# Designing a minibinder against an S-adenosyl-L-methionine methyltransferase

An aspartate in a loop of the target, directly after a run of two prolines and an alanine, is the landmark of this binding site. The target is an S-adenosyl-L-methionine methyltransferase from Pseudomonadota, and the binder is a 64-residue minibinder. All structures and effects described here come from a structural model: they are plausible predictions that no experiment has checked.

Target sequence: MSRLDSSIRRLQAQRGCLDWACEAIAGIPGIVIELGLGNGRTYDHLRERFGAGREIYAFDRRLAAHPACVPPADRLLLGELREILPRFAGGPVALAHADLGSGDGLESAALARWLGPALAPLMARGGIALSDQALADPRLSPLALPATVPDGRYFAYRRV

Starting binder: MRLKSRKEALRAFRRLPKKDRKFIRELIKRQGLKKLSDYNFRALITNYINNPPKNKTFRLPRRR

Predicted complex (target, then binder):
């Protein structure tokens, strides 16, 4: 498999998970948070899908997104996730999408282990957490993703 | 990024109208963005100028 083929597969899986999650949170009150803005591609997709229907807040250590994919200034939180997420007061959160595998200087798995307990209190009951790394918290119950998403690529959880 | 240094970003910030400066200070405080790095402070100011919030009156309910 070429690097191009691998990238296409990953992007298709991301889009599939996000589209599924947008439907799955229908009727759940709350905002959307994007944990890891990166180049802004998934944020841009979520913004298109939700339009004016939900506020989206994005978190990243640095702003590296394409200019067309940058959130408004009051919807972008820049800094260390461990410092800024516990202080975030914008909830409840209906959908959280975490893209933790590309964080420079941070261990993605260690950050993911911290994230579960930090995220669950912010989430609305019935809300969904999507992550590229496994999360662990008693309040986050694993969900099956659509059959078109390869096992072990993404992880989905319902806030119980 | 258009603002090349913290000093340049501070200058740009100081030239903003009073209402904008007040909003930015409150944004930093309420979102817990204390002690932003030089890069992130420059990014915040640049983003505010390019993608300003639609409502510049900041009203927060009491925290619970």
């Amino acid at each position: 498999m070429s690097r191009l083929d691998s990238s296409i597969r990953r992007l298709q899986a991301q889009r599939g998970c996000l589209d599924w999650a947008c439907e799955a949170i229908a009727g759940i009150p709350g905002i959307v948070i994007e944990l890891g803005l990166g180049n802004g591609r998934t944020y841009d997709h979520l913004r298109e899908r939700f339009g004016a229907g939900r506020e989206i807040y994005a978190f990243d250590r640095r702003l590296a997104a394409h200019p067309a994919c940058v959130p408004p200034a009051d919807r972008l939180l820049l800094g260390e996730l461990r410092e800024i997420l516990p202080r975030f007061a914008g909830g409840p959160v209906a959908l959280a999408h975490a893209d933790l595998g590309s964080g420079d200087g941070l261990e993605s798995a260690a950050l993911a282990r911290w994230l579960g307990p930090a995220l669950a209190p912010l989430m609305a009951r019935g809300g969904i957490a999507l992550s590229d790394q496994a999360l662990a918290d008693p309040r986050l119950s694993p969900l099956a993703l659509p059959a078109t998403v390869p096992d072990g690529r993404y992880f989905a959880y319902r806030r119980v | 990024m258009r603002l090349k240094s913290r000093k340049e970003a501070l200058r740009a910030f100081r030239r903003l109208p009073k209402k904008d400066r007040k909003f930015i200070r409150e944004l930093i405080k309420r979102q817990g963005l204390k002690k932003l790095s030089d890069y992130n402070f420059r990014a915040l100011i640049t983003n505010y100028i390019n993608n300003p919030p639609k409502n510049k009156t900041f009203r927060l309910p009491r925290r619970r």

The aspartate is target D74, and in the starting design binder residues F23, L27 and P53 rest against it. The binder's third helix lies along the target's loops, with Y39, N40 and N47 hydrogen-bonding to the backbone of target L63, R61 and P71, respectively. Nearby are a strand bearing target L76, L77 and L78 and a helix bearing target E83, I84 and R87.

Each candidate makes one replacement in the binder and is compared with the running best, which at first is the starting design.

## 1. L33P

With L33P, the binder is predicted to bind more tightly. The leucine, in a loop after the second helix, only grazes target L78 and I84, whereas proline packs against target R87. Binder Q31 gains a hydrogen bond to the backbone of target L78, and binder K34 leaves the like charge of R87 to lie against target E83. Proline restricts backbone motion and may hold this loop in a shape that suits the target's helix. The replacement is carried forward.

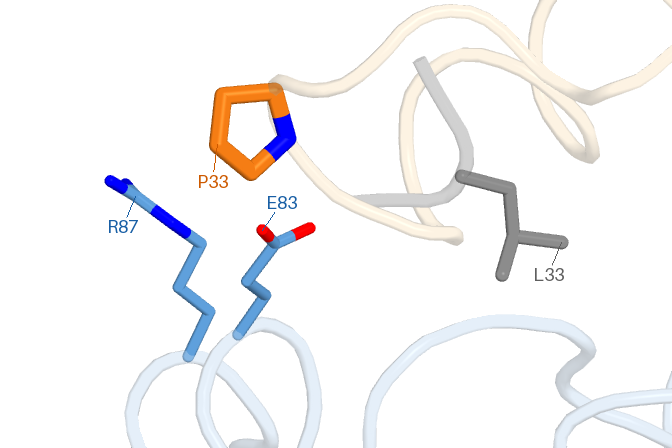
L33P near target E83 and R87, with the old binder laid onto the new pose, the old side chain in gray, the new one in orange and target residues in blue. The close-ups each come from a single predicted structure, whose polar contacts are dashed; the text follows the consensus of the predictions, so the two can differ.

## 2. R59Y

Predicted binding is weaker with R59Y. The arginine, in the binder's tail, has no lasting contact at this stage. Tyrosine packs against target Y57 and F88 and makes a backbone-to-backbone hydrogen bond with target A89, but the pose shifts and binder R64 loses contact with target L122. Accommodating the ring may cost more than its packing returns. R59 stays.

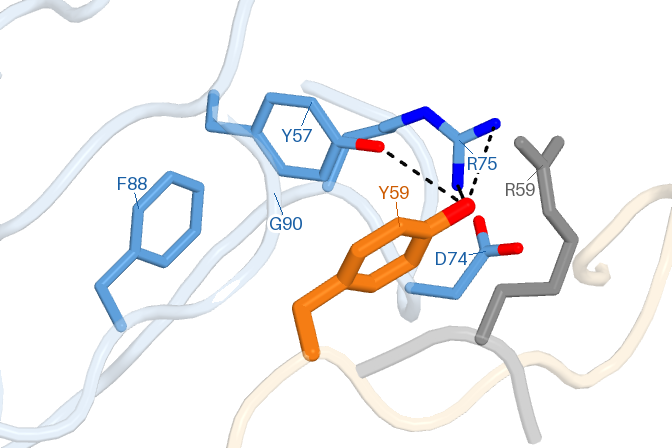
R59Y with target Y57, D74, R75, F88 and G90, the old binder laid onto the new pose.

## 3. Y39F

The Y39F candidate is predicted to bind more weakly. In the third helix, tyrosine lies against target R62 and hydrogen-bonds to the backbone of target L63. Phenylalanine keeps the packing but lacks the hydroxyl for that bond, and binder R64 again leaves target L122. A wholly nonpolar tip seems a poor partner for this stretch of backbone, so Y39 remains.

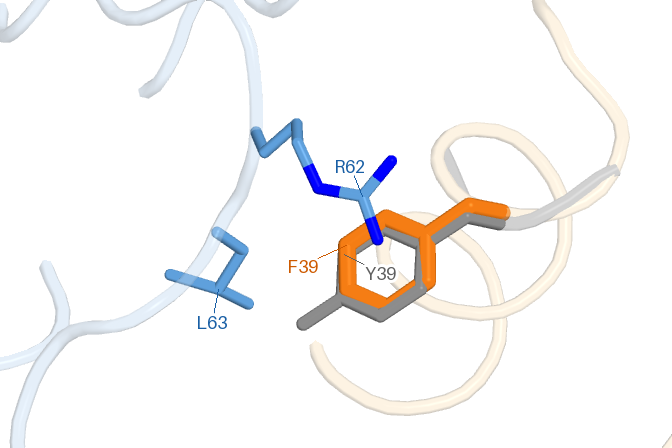
Y39F beside target R62 and L63.

## 4. L27I

L27I is predicted to make binding much tighter. In the running best, this second-helix leucine packs on target A73, while isoleucine covers both A73 and D74. Binder Q31 also settles against D74, and binder P33 picks up target G79 and I84. These gains come at the expense of Q31's hydrogen bond to target L78 and the salt bridge between binder K34 and target E83.

The two side chains are isomers, so shape is the likely cause: branching closer to the backbone may seat the helix more snugly on the target's loop. This candidate becomes the running best.

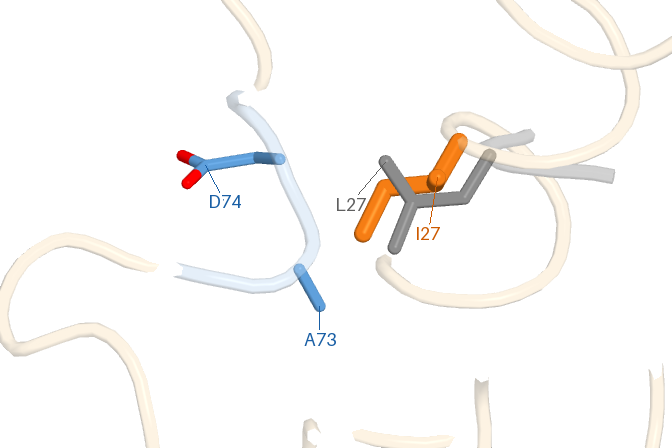
L27I against target A73 and D74.

## 5. R63G

Replacing binder R63 with glycine gives far weaker predicted binding. This tail arginine packs against target R87, as arginines can despite their shared charge. Glycine merely brushes target A89. Binder Q31 regains its bond to target L78 but leaves D74, and binder P33 comes off target G79 and E83. Losing the side chain and loosening the tail apparently disturbs the neighboring interface too. The replacement is dropped.

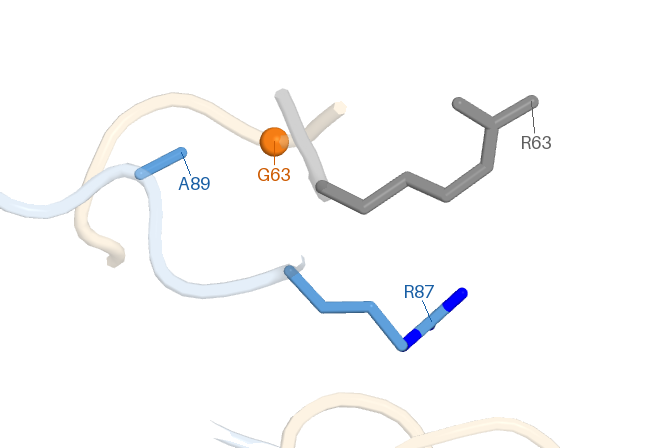
R63G near target R87 and A89.

## 6. N47T

The model predicts tighter binding for N47T. The asparagine, in the third helix, packs on target V70 and hydrogen-bonds to the backbone of target P71. Threonine gives up that bond, keeps V70 and adds packing on target A73. Its compact, methyl-bearing side chain probably suits this nonpolar patch well enough to outweigh the lost bond. T47 joins P33 and I27 in the running best.

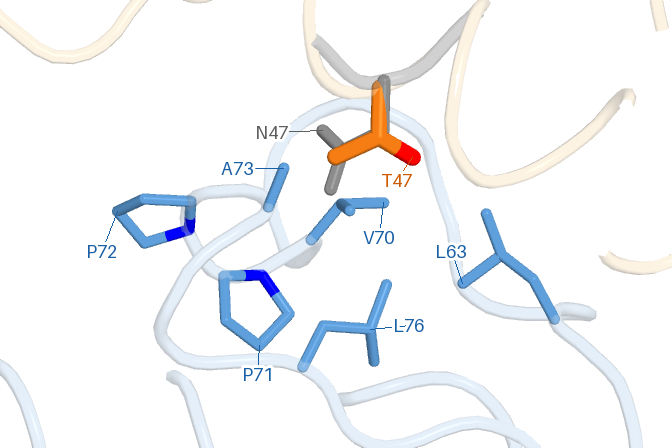
N47T among target L63, V70, P71, P72, A73 and L76.

## 7. N40L

With N40L, the binder is predicted to bind much more weakly. The asparagine, also in the third helix, hydrogen-bonds to the backbone of target R61 and packs on target L78. Leucine is similar in size but cannot make that side-chain bond. The model finds no dependable placement for this candidate, so its contacts cannot be read. The amide plausibly helps fix the helix on the target, and N40 is kept.

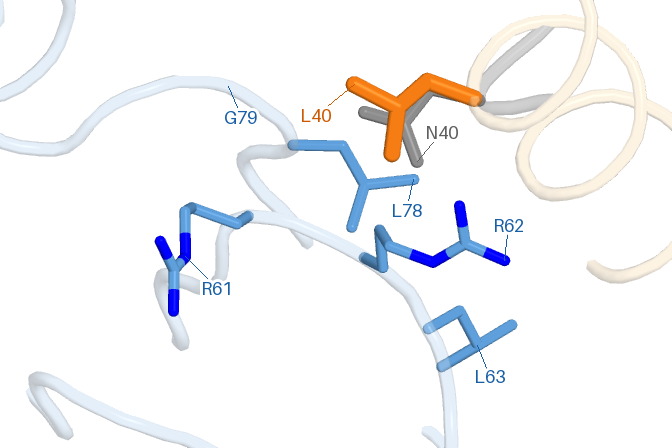
N40L laid onto the earlier design's pose, with target R61, R62, L63, L78 and G79.

## 8. R64V

R64V leaves predicted binding about the same. The binder's last residue only skims target R87 as arginine and has no persistent contact as valine, which suggests that it contributes little. Binder Q31 loses its packing on target D74 and a hydrogen bond to the backbone of target L76, without evident cost. The running best stands.

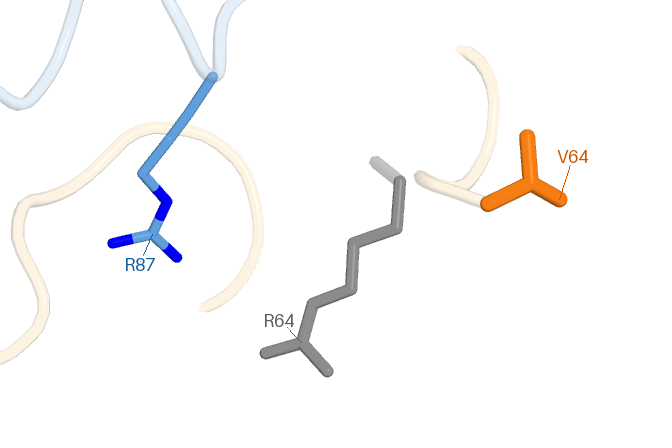
R64V near target R87.

## 9. R59F

Binding is predicted to be far weaker with R59F. By now the arginine forms a salt bridge with target E55, though it also lies near the positive charge of target R75. Phenylalanine abandons the bridge, packs on target Y57, D74, L77 and F88, and forms a backbone-to-backbone hydrogen bond with target A89.

Binder Y39, T47 and P53 gain contacts, but binder Q31, P33 and L44 lose theirs with target D74, G79 and A73, respectively. As with tyrosine, drawing this position toward target F88 and A89 seems to upset the wider fit. The candidate is set aside.

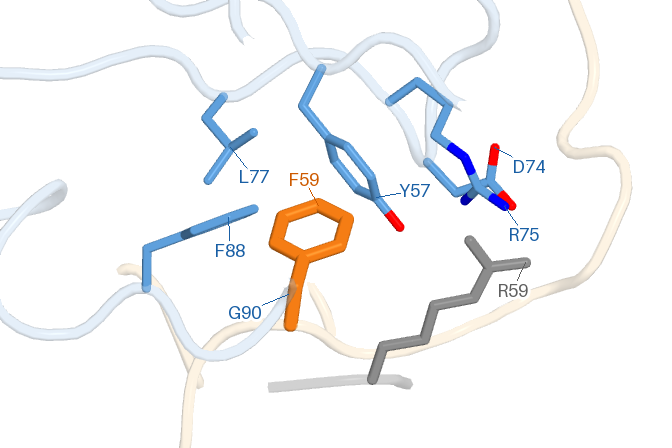
R59F with target Y57, D74, R75, L77, F88 and G90, the old binder laid onto the new pose.

## 10. L36F

The L36F candidate is predicted to bind about as tightly as the running best. In the loop before the third helix, leucine and phenylalanine alike make only glancing contact with target L78, so the ring appears to find no extra surface to cover. Binder P33 loses target E83 and binder L44 loses target A73, to no clear effect. L36 is retained.

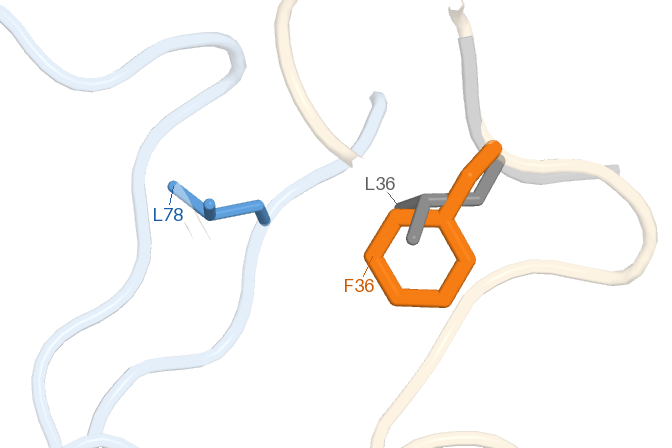
L36F next to target L78.

## 11. R63W

R63W weakens predicted binding sharply. Tryptophan removes the like-charge pairing with target R87 and extends the arginine's packing to target I84 and F88. Yet binder Q31 again trades target D74 for the backbone of L78, while binder P33 moves from target G79 and E83 to R87, and binder K34 takes up packing on E83.

Since glycine and tryptophan cause similar losses, the long, flexible arginine may be what lets the tail lie here without displacing the binder's loop. R63 stays.

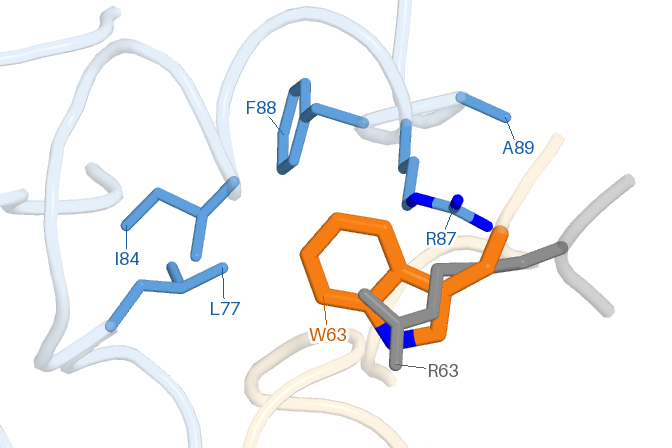
R63W among target L77, I84, R87, F88 and A89.

## 12. Y39R

Predicted binding is essentially unchanged by Y39R. Arginine loses the tyrosine's packing on target R62 and its hydrogen bond to target L63, and it brings a positive charge close to R62. The contacts do not explain why this is tolerated when phenylalanine is not. A polar tip may matter more than that particular bond. The running best keeps tyrosine.

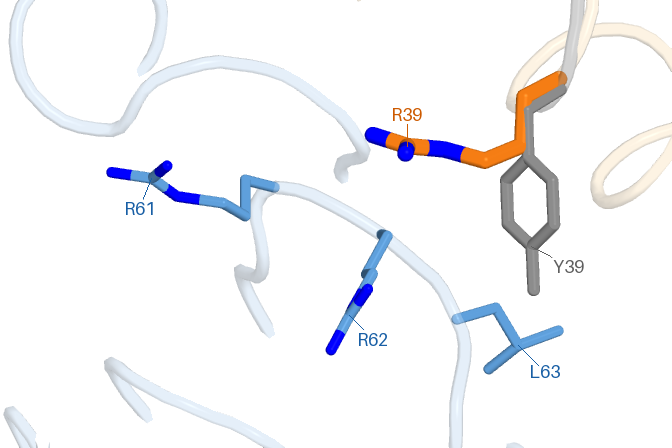
Y39R alongside target R61, R62 and L63.

## 13. P53S

With P53S, the binder is predicted to bind more weakly. The proline, in the loop after the third helix, has only a faint contact with target D74, and serine has no stable one. Farther away, binder P61 gains target Y57 and G90, binder L60 leaves target F88, and binder Q31 and P33 slip off target D74 and G79. Proline may therefore serve mainly to steer the tail, and it is kept.

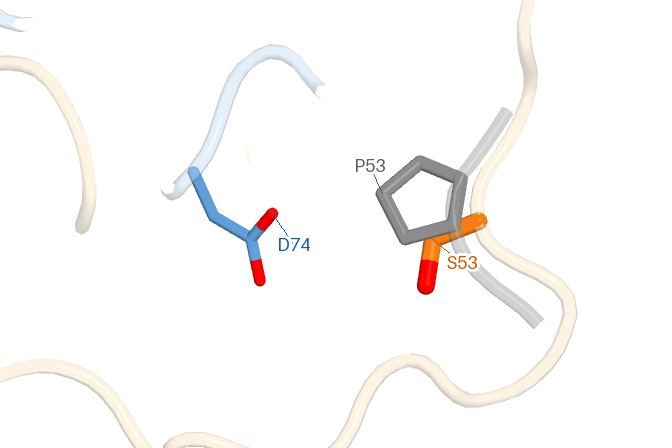
P53S near target D74.

## 14. R62F

Replacing binder R62 with phenylalanine is predicted to make binding much weaker. This tail arginine hardly reaches target A89, whereas the ring packs on target L77, R87 and F88. Binder Q31, P33 and K34 rearrange as they do with R63W, including the losses at target D74, G79 and E83. The ring probably competes with the binder's own loop for this part of the surface. The replacement is not adopted.

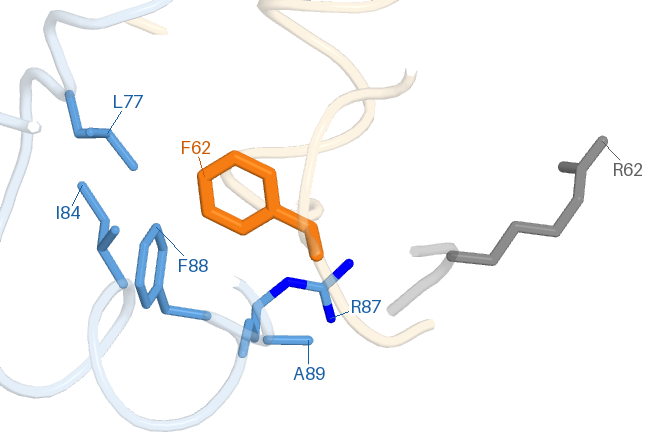
R62F with target L77, I84, R87, F88 and A89, the old binder laid onto the new pose.

## 15. R59H

R59H makes no appreciable difference to predicted binding. Histidine gives up the salt bridge with target E55, but hydrogen-bonds to target Y57, D74 and R75 and packs on Y57 and R75. Binder G32 and R63 also gain hydrogen bonds with target R87. Unlike tyrosine and phenylalanine, this smaller, polar ring does not engage target F88 or A89, which may be why it is tolerated. R59 remains in the running best.

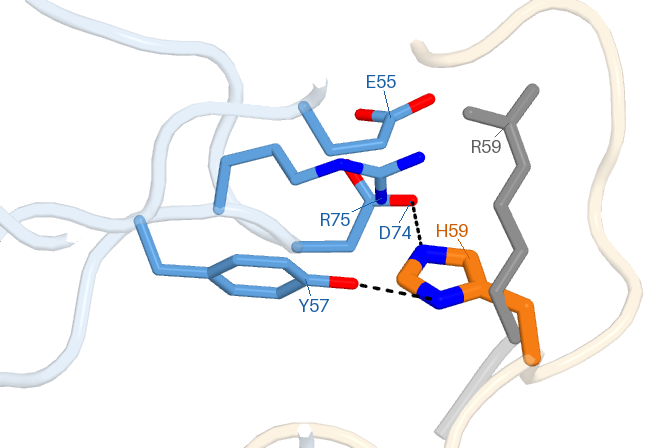
R59H among target E55, Y57, D74 and R75.

## 16. K34Y

For K34Y, the model predicts binding on a par with the running best. This loop residue hydrogen-bonds to target E83 through its backbone, which either side chain allows. Tyrosine adds packing on target E83 and R87, and the backbone of binder G32 gains a hydrogen bond to R87. These additions bring no clear benefit, perhaps because the backbone bond is the position's main contribution. K34 stays.

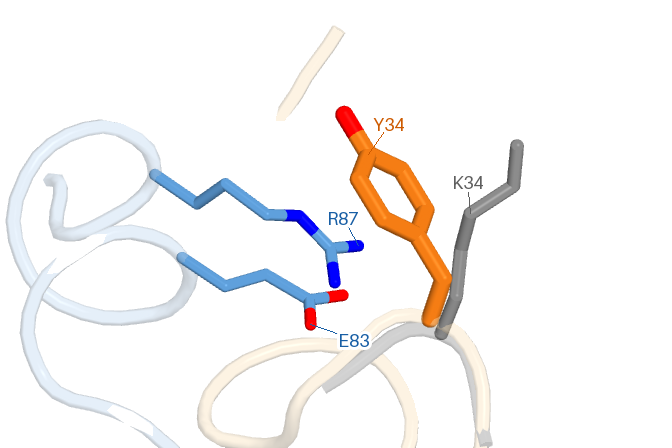
K34Y against target E83 and R87.

## The best design

The overall best carries L33P, L27I and N47T. It is predicted to bind much more tightly than the starting design, and the model is confident of its interface.

Final binder: MRLKSRKEALRAFRRLPKKDRKFIREIIKRQGPKKLSDYNFRALITTYINNPPKNKTFRLPRRR

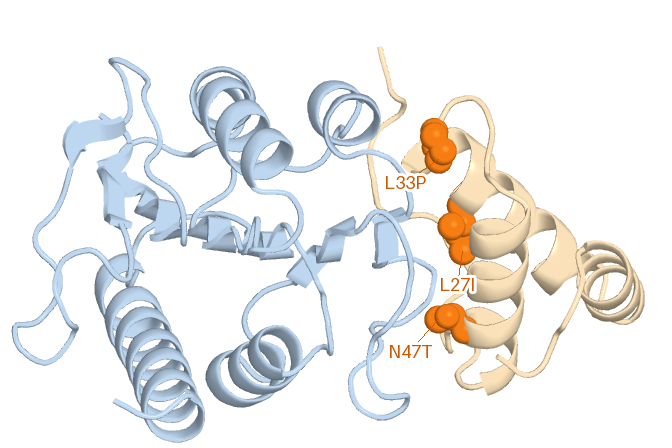
The whole final complex, with the target in pale blue, the binder in pale orange and the side chains that differ from the start as orange spheres.

## What this target wants from a binder

The predictions favor close packing around target A73 and D74, supplied by binder F23, I27, Q31, L44, T47 and Y48. Side chains that branch near the backbone do well here: isoleucine at binder position 27 and threonine at 47. Proline is favored at 33, against target G79, E83 and I84, and at 53, where it may guide the tail.

Beside target R61 to L63, the model prefers polar groups: asparagine at binder position 40, and tyrosine or arginine at 39. The nonpolar replacements tried at these positions weaken predicted binding. Binder positions 34, 36 and 64 each accept the one alternative tried, without gain.

In the binder's tail, the predictions favor arginine at 62 and 63, and arginine or histidine at 59. Avoid glycine at 63, and avoid large aromatic side chains that reach from the tail toward target F88. Each of those rings adds local packing yet weakens predicted binding, usually while binder Q31 and P33 lose their hold on target D74 and G79.